# Editing a minibinder against a STAS domain protein

The target is a STAS domain-containing protein from Pseudomonadota.

Target sequence: MTGNRPSRDAEAIAISDALTFDTVARMLAASESWFRPDAGPLTIDLAGATRVDSAGVALLLEWQERAERAGRKLNFVRAAEQVHQIVQVSGLGKALDLR

Starting binder sequence: SSEEEREEIIEKARELKRDAEREGNPALADILEDLIDVFERSEFSEDEVEAAGLALRLLRRIYEEIKLGNDAKAEEFIELADEFLERAARRERR

Backbone model:
């Protein structure tokens, strides 16, 4: 059935900063409150991520793991082509739900 | 504490290096040794320790793909480790 979708509050968090070696620690610290265990699915919107390198992809993987520990489905939307390419080359498509 | 986190990161990097040696991946073991050496010798901020920990988690995931026979992942492993080493080198004052 289709009732598993989030209702009015598909939680979405917009990223508005680079996802690089220089920023990932700050972004991870900011994300500590995102993964509450009794909430529905979570969406991270990457349209505003101005640059992404491999450390940034590592942060996405960490976020996926935190969502999984919280029992929440996490998907990433509007990722730049570079993110898709790194994920595909790295074999992380099974771990990251990029849409 | 950051000292405990740093020691955990170093130990996990050593585990990965031992796996690479056992599996016959000397290029990966060598770059992991360089990474470990930088991490042991450098004064890292709390933010840098956190970033290094994230990079190591990705390296571990990529390494698992290499163990499944995807040789292309070795290049990605090396590129990620090199990004960290280059950042550590630029941070040094001489």
């Amino acid at each position: 059935m289709t009732g598993n979708r989030p209702s009015r509050d598909a939680e979405a968090i917009a990223i508005s900063d680079a996802l690089t070696f220089d920023t990932v620690a700050r972004m991870l610290a900011a994300s500590e409150s995102w993964f509450r265990p009794d909430a529905g699915p979570l969406t991270i919107d990457l349209a505003g991520a101005t640059r992404v390198d491999s450390a940034g992809v590592a942060l996405l993987l960490e976020w996926q793991e935190r969502a999984e520990r919280a029992g929440r489905k996490l998907n990433f939307v509007r990722a730049a082509e570079q993110v898709h390419q790194i994920v595909q080359v790295s074999g992380l498509g099974k771990a990251l739900d990029l849409r | 504490s950051s000292e405990e986190e740093r020691e955990e990161i170093i130990e996990k990097a050593r585990e990965l290096k031992r796996d690479a040696e056992r599996e016959g991946n000397p290029a990966l073991a060598d770059i992991l040794e360089d990474l470990i050496d930088v991490f042991e010798r450098s004064e890292f901020s709390e933010d840098e320790v956190e970033a290094a920990g994230l990079a190591l988690r990705l390296l571990r995931r990529i390494y698992e793909e290499i163990k499944l026979g995807n040789d292309a992942k070795a290049e990605e492993f090396i590129e990620l480790a090199d990004e960290f080493l280059e950042r550590a080198a630029r941070r040094e004052r001489r």

All structures and binding outcomes here are computational predictions, and none has been measured.

1. What do Arg61→Gln and Glu83→Tyr do to the starting binder? Arg61 lies against target Leu61 and Leu92 and forms a salt bridge with target Glu65, while Glu83 sits near the like-charged target Asp53. The variant underperforms in silico, so the starting design remains the current lead. It cannot be placed reliably on the target, but losing arginine's reach and charge may outweigh any relief of repulsion.

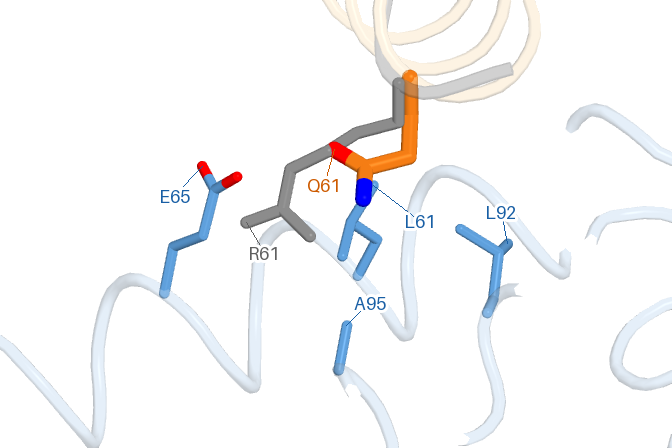
Arg61→Gln overlaid on the earlier pose, with the old side chain gray, the new one orange, and target Leu61, Glu65, Leu92 and Ala95 blue. Each close-up shows one of several predicted models, with close polar atoms joined by dashes; some don't hold up in repeat predictions, and the text doesn't count them.

2. How do Lys73→Met and Glu76→Ser fare? Lys73 hydrogen-bonds to the backbone of target Val89, and Glu76 grazes target Val89 and Ser90. The pair is predicted to be neutral and is not kept. Met73 meets target Ser90 and Gly91, Ser76 takes over the backbone bond, and binder Glu65 leaves target Gly91. The gains and losses may simply cancel.

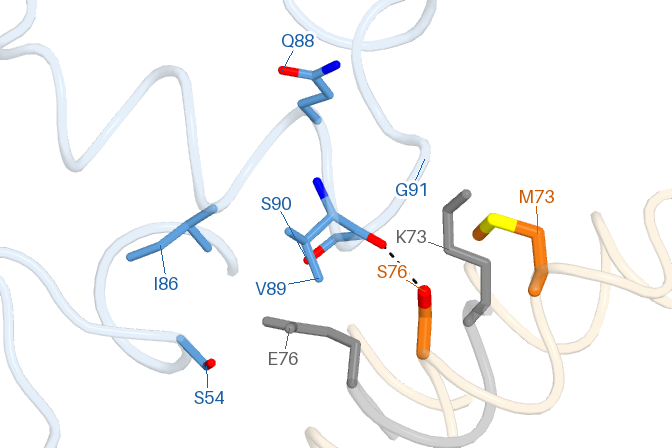
Lys73→Met and Glu76→Ser beside target Val89, Ser90 and Gly91.

3. What follows from Leu58→Ser with Arg61→Phe? Leu58 rests against target Ser54, Ala58 and Leu92, next to Arg61's contacts with target Leu61, Leu92 and Glu65. The calculation disfavors the variant, and its pose is uncertain. Serine probably leaves a nonpolar patch poorly covered, and phenylalanine cannot form a salt bridge, though the two effects cannot be separated.

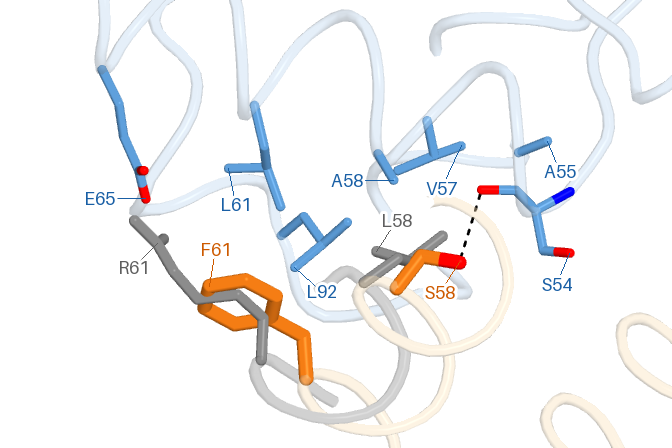
Leu58→Ser and Arg61→Phe with target Ser54, Ala58, Leu61, Glu65 and Leu92.

4. What happens with Arg61→Gly and Glu83→His? Arg61 spans target Leu61, Leu92 and Glu65, and Glu83 lies near target Asp53. This variant underperforms by a wide margin in silico. No dependable pose emerges. Glycine removes the whole side chain and tends to destabilize helices, either of which could contribute, as could the histidine.

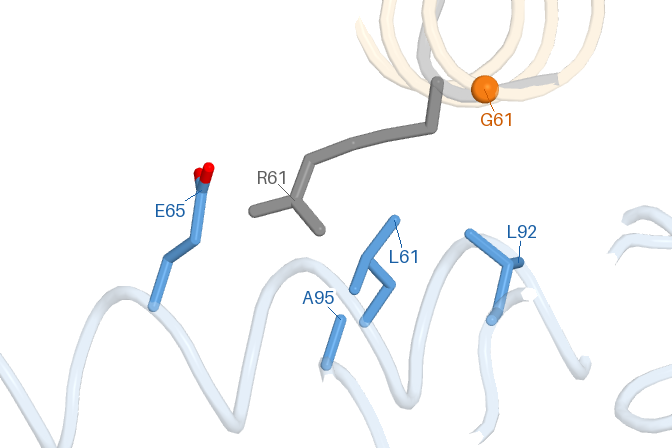
Arg61→Gly near target Leu61, Glu65, Leu92 and Ala95.

5. How does the binder respond to Leu54→Trp and Arg57→Trp? Leu54 nestles among target Val24, Leu28, Leu59 and Glu62, and Arg57 pairs with that glutamate. The edits are predicted to be deleterious and are dropped. The model settles on no clear arrangement, but two large rings may crowd this site while also removing a salt bridge.

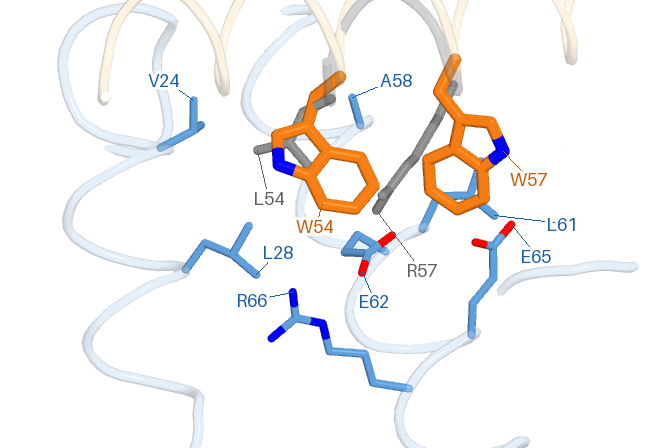
Leu54→Trp and Arg57→Trp overlaid on the earlier pose, with target Val24, Leu28, Glu62 and Glu65.

6. What comes of Arg57→Lys and Lys73→Val? Arg57 forms a salt bridge with target Glu62, and Lys73 bonds to the backbone of target Val89. The variant is strongly favored by the calculation and becomes the current lead. Lys57 pairs with both Glu62 and Glu65 of the target, despite the positive target Arg69 nearby, while Val73 makes no lasting contact. A better match to this acidic patch is a plausible reason, although neither edit is tested alone.

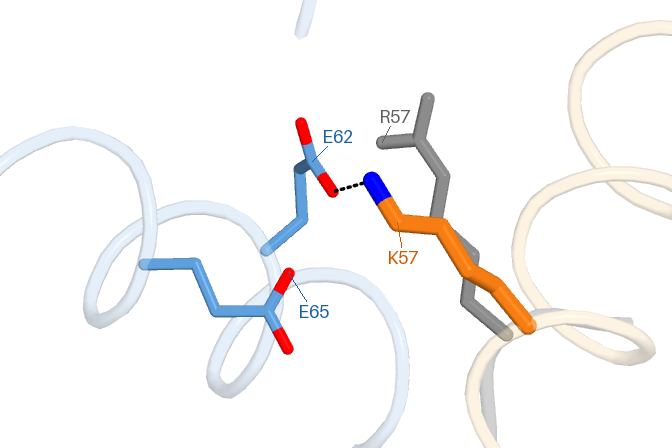
Arg57→Lys facing target Glu62 and Glu65.

7. What is the effect of Pro26→Leu and Arg61→Pro? Pro26 touches target Val89, and Arg61 still engages target Leu61, Leu92 and Glu65. In silico, the variant underperforms the current lead. Leu26 has no stable partner, and Pro61 retains only target Leu92. Binder Ala27 gains contact with target Val89, and binder Asp34 bonds to the backbone of target Ser54. These gains apparently cannot offset the lost contacts or the likely strain of proline within a helix.

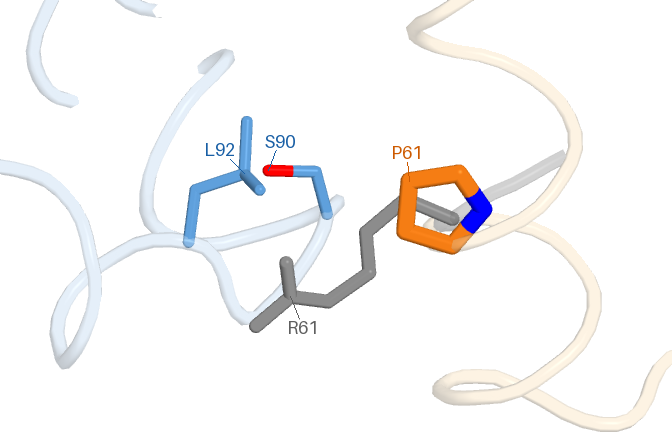
Arg61→Pro with the old binder overlaid on the new pose, beside target Ser90 and Leu92.

8. Where do Ala27→Leu and Ala55→Ile take the design? Ala27 sits against target Ile86, and binder Ala55 just brushes target Ala58. The calculation rates the variant about level, so the current lead stands. Leu27 loses steady contact, while Ile55 reaches target Phe21 and Ala55. The binder shifts, gaining contacts at target Val89, Ser90 and Leu92, but its Ile31 and Val38 leave target Ser54 and Phe21. The extra bulk seems to trade one fit for another.

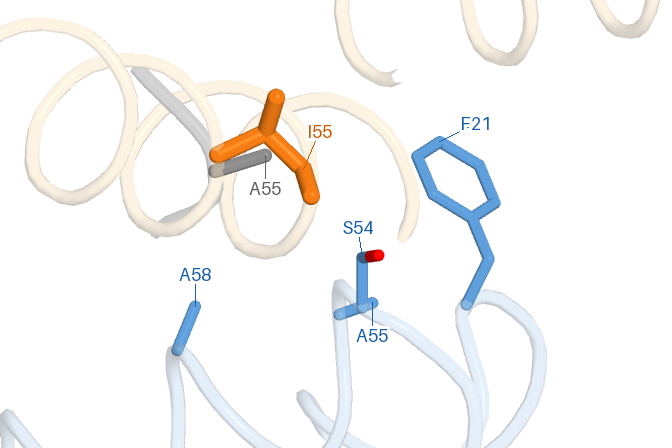
Binder Ala55→Ile among target Phe21, Ser54, Ala55 and Ala58.

9. What about Glu48→Ala with Leu58→Met? Glu48 has no regular target partner, and Leu58 now lies against target Val57, Ala58 and Leu61. This variant outperforms the current lead in silico and replaces it. Met58 keeps those contacts and adds target Ser54 and Leu92, binder Leu54 gains target Leu59, and Ala48 stays off the interface. Methionine's long, flexible chain probably follows the surface more closely, though an indirect effect of Ala48 is possible.

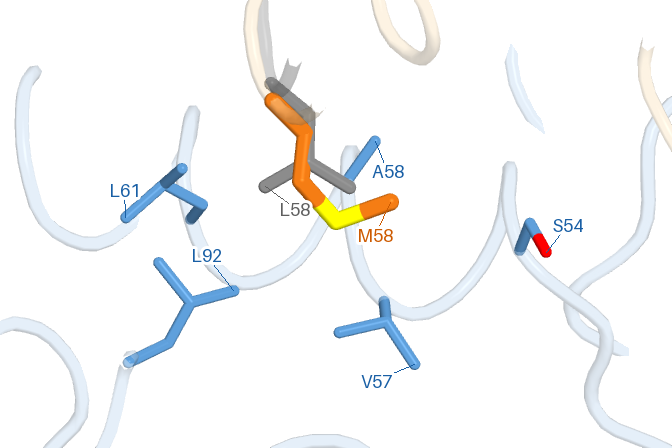
Leu58→Met with target Ser54, Val57, Ala58, Leu61 and Leu92.

10. How do Ile31→Val and Met58→Phe compare with the current lead? Ile31 touches target Ser54, and Met58 covers target Ser54, Val57, Ala58, Leu61 and Leu92. The pair is disfavored by the calculation. Val31 keeps its contact, and Phe58 exchanges target Leu61 for Ser90. Binder Leu54 loses target Leu59, and binder Glu65 replaces Ile62 against target Leu92. The rigid ring may unsettle its neighbors, although the shorter valine could also matter.

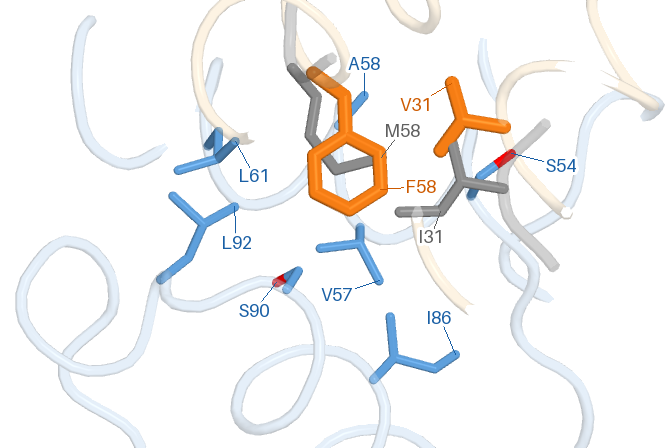
Met58→Phe and Ile31→Val with target Ser54, Val57, Ala58, Leu61, Ser90 and Leu92.

11. What results from Ile62→Thr and Leu80→Ile? Ile62 leans on target Ser90 and Leu92, while Leu80 has no consistent contact. The edits are predicted to be beneficial, and both join the current lead. Thr62 stays against target Ser90 and hydrogen-bonds to its backbone, and Ile80 remains unengaged. Binder Ala27 gains target Ile86, while Met58 gives up target Leu61. Threonine's hydroxyl may help by satisfying a polar backbone group, though its effect is not isolated.

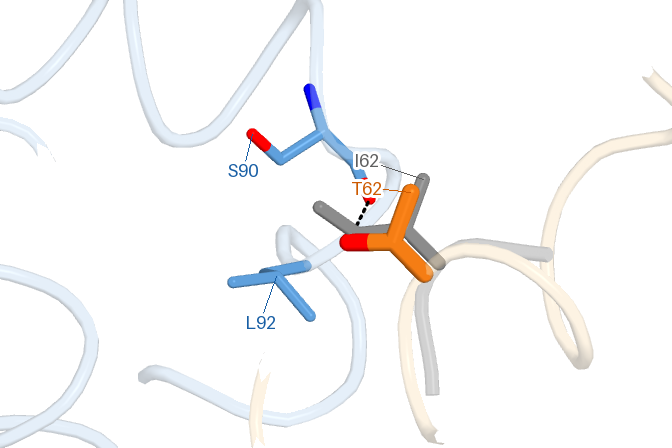
Ile62→Thr beside target Ser90 and Leu92.

12. How do Asp30→Gly and Arg87→Asn play out? Asp30 only skims target Ser54, and Arg87 has no persistent contact in the current lead. The variant underperforms in silico and is set aside. Neither new residue engages the target, so the contacts do not explain the result. Both glycine and asparagine are poor helix formers, which might play a part.

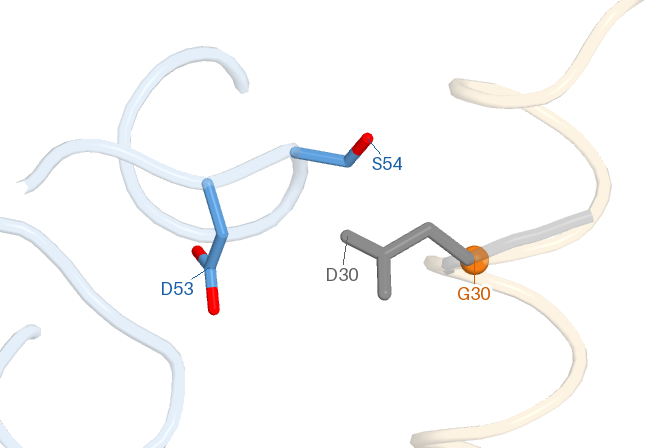
Asp30→Gly near target Asp53 and Ser54.

13. What if Arg61→Met accompanies Arg87→Asn? Arg61 now touches only target Leu61 and Leu92, and Arg87 has no steady partner. The calculation strongly disfavors this variant. Met61 keeps both leucines and Asn87 reaches target Phe21, but the pose moves. Despite new contacts at target Glu65, Val89 and Ser90, binder Asn25 loses its bond to the Val89 backbone, and binder Ala27 loses target Ile86 and its backbone bond with target Ser54. Those losses may account for the drop.

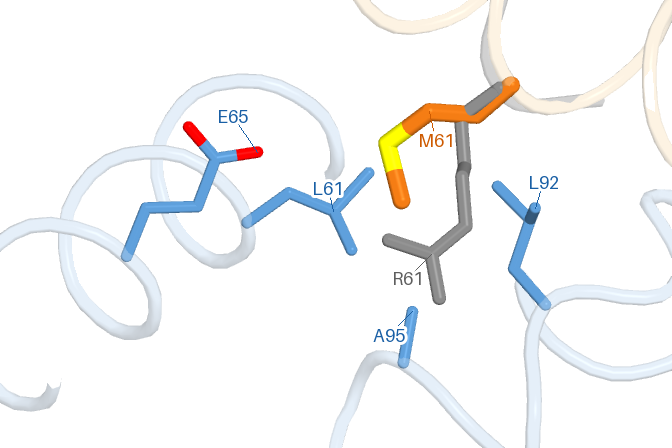
Arg61→Met with target Leu61, Glu65, Leu92 and Ala95.

14. And what if Glu65→Gln accompanies Arg87→Asn? Binder Glu65 rests on target Gly91, while Arg87 lacks a stable contact. The combination is predicted to be highly deleterious. Gln65 keeps target Gly91 and Asn87 meets target Phe21. The binder shifts and gains contacts, including a salt bridge from its Arg61 to target Glu65, but the same Asn25 and Ala27 interactions disappear. This again suggests that they matter more than their replacements.

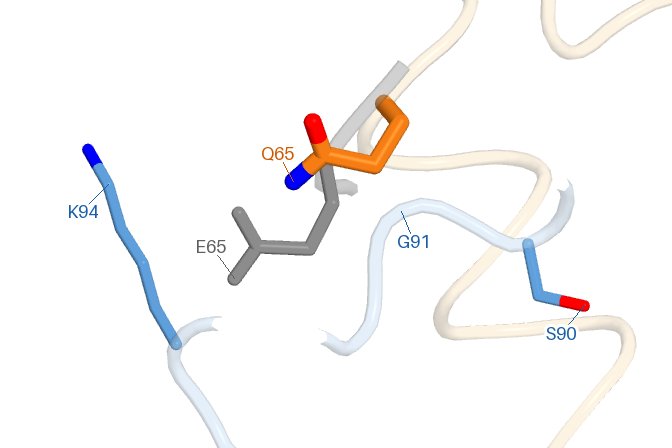
Binder Glu65→Gln beside target Ser90, Gly91 and Lys94.

15. How does Glu65→Gln behave alongside Glu76→Gly? Binder Glu65 contacts target Gly91, and Glu76 has no lasting partner. The variant underperforms in silico, leaving the current lead in place. Gln65 and Gly76 only graze target Gly91 and Val89, respectively. In the shifted pose, binder Arg61 pairs with target Glu65 and binder Val73 meets target Val89 and Ser90. Binder Asn25 and Ala27 lose the same interactions as before, a likely cost that cannot be assigned to either edit.

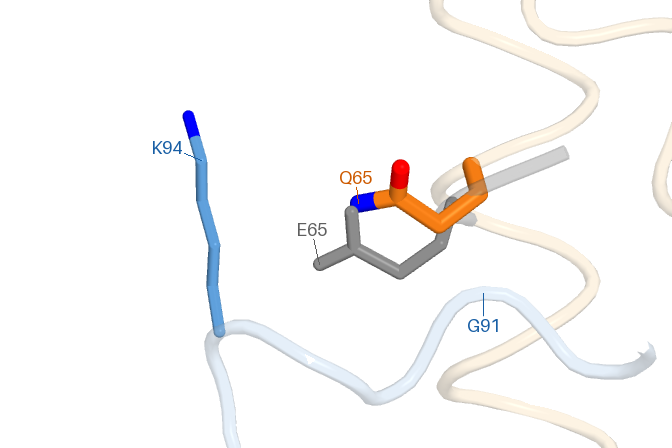
Binder Glu65→Gln near target Gly91 and Lys94.

16. What do Ala27→Glu and Ala55→Thr change? Ala27 makes a backbone hydrogen bond with target Ser54 and touches target Ile86, while binder Ala55 lightly contacts target Phe21 and Ala58. The variant is heavily disfavored by the calculation. Glu27 trades both interactions for contact with target Val89, and Thr55 settles against target Phe21. A long, charged side chain probably suits the nonpolar spot beside Ile86 poorly, though threonine may share responsibility.

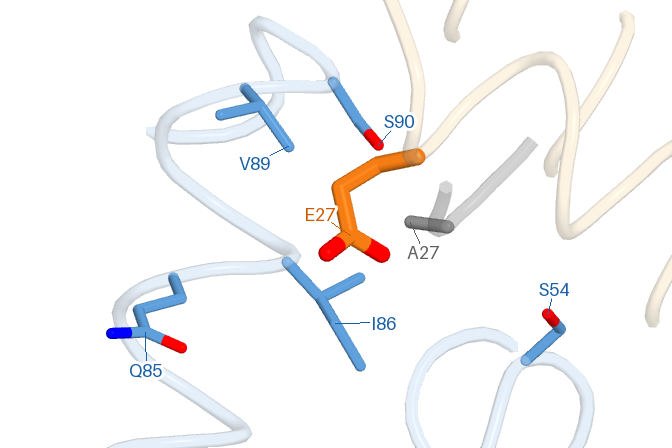
Ala27→Glu with target Ser54, Ile86 and Val89.

The best design is variant 11, which far outperforms the start in silico. It carries Glu48→Ala, Arg57→Lys, Leu58→Met, Ile62→Thr, Lys73→Val and Leu80→Ile.

Final binder sequence: SSEEEREEIIEKARELKRDAEREGNPALADILEDLIDVFERSEFSEDAVEAAGLALKMLRRTYEEIKLGNDAVAEEFIEIADEFLERAARRERR

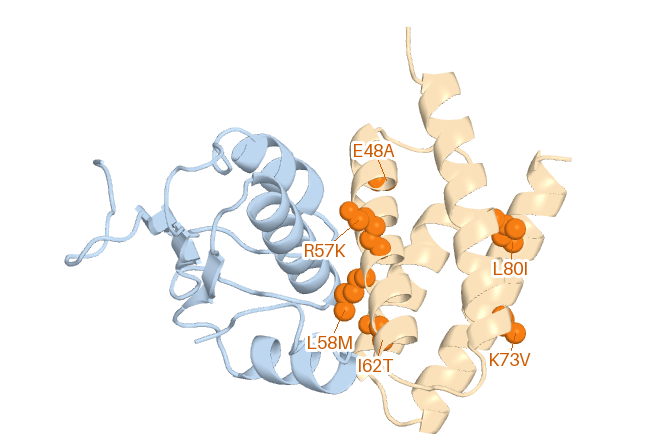
The final complex, with the target pale blue, the binder pale orange and the side chains that differ from the start as orange spheres.

What does this target want from a binder? The predictions favor moderately sized nonpolar side chains along the binder's third helix: Leu54 against target Val24 and Leu28, and flexible Met58 against target Val57, Ala58 and Leu92. Around them, they favor Lys57 by target Glu62 and Glu65, Arg61 across target Leu61 and Leu92, and a small hydrogen-bonding Thr62 at the backbone of target Ser90. In and just before the second helix, the favored pose has binder Asn25 bonded to the backbone of target Val89, a small Ala27 beside target Ser54 and Ile86, and Ile31 and Val38 covering target Ser54 and Phe21.

Because the edits come in pairs, the cautions are inferences. The predictions argue against tryptophans at binder positions 54 and 57, serine or phenylalanine at 58, glutamate at 27, replacing binder Arg61, Glu65 or Arg87, and introducing glycine or proline within helices. They also disfavor new contacts that come at the expense of the hydrogen bonds made by binder Asn25 and Ala27.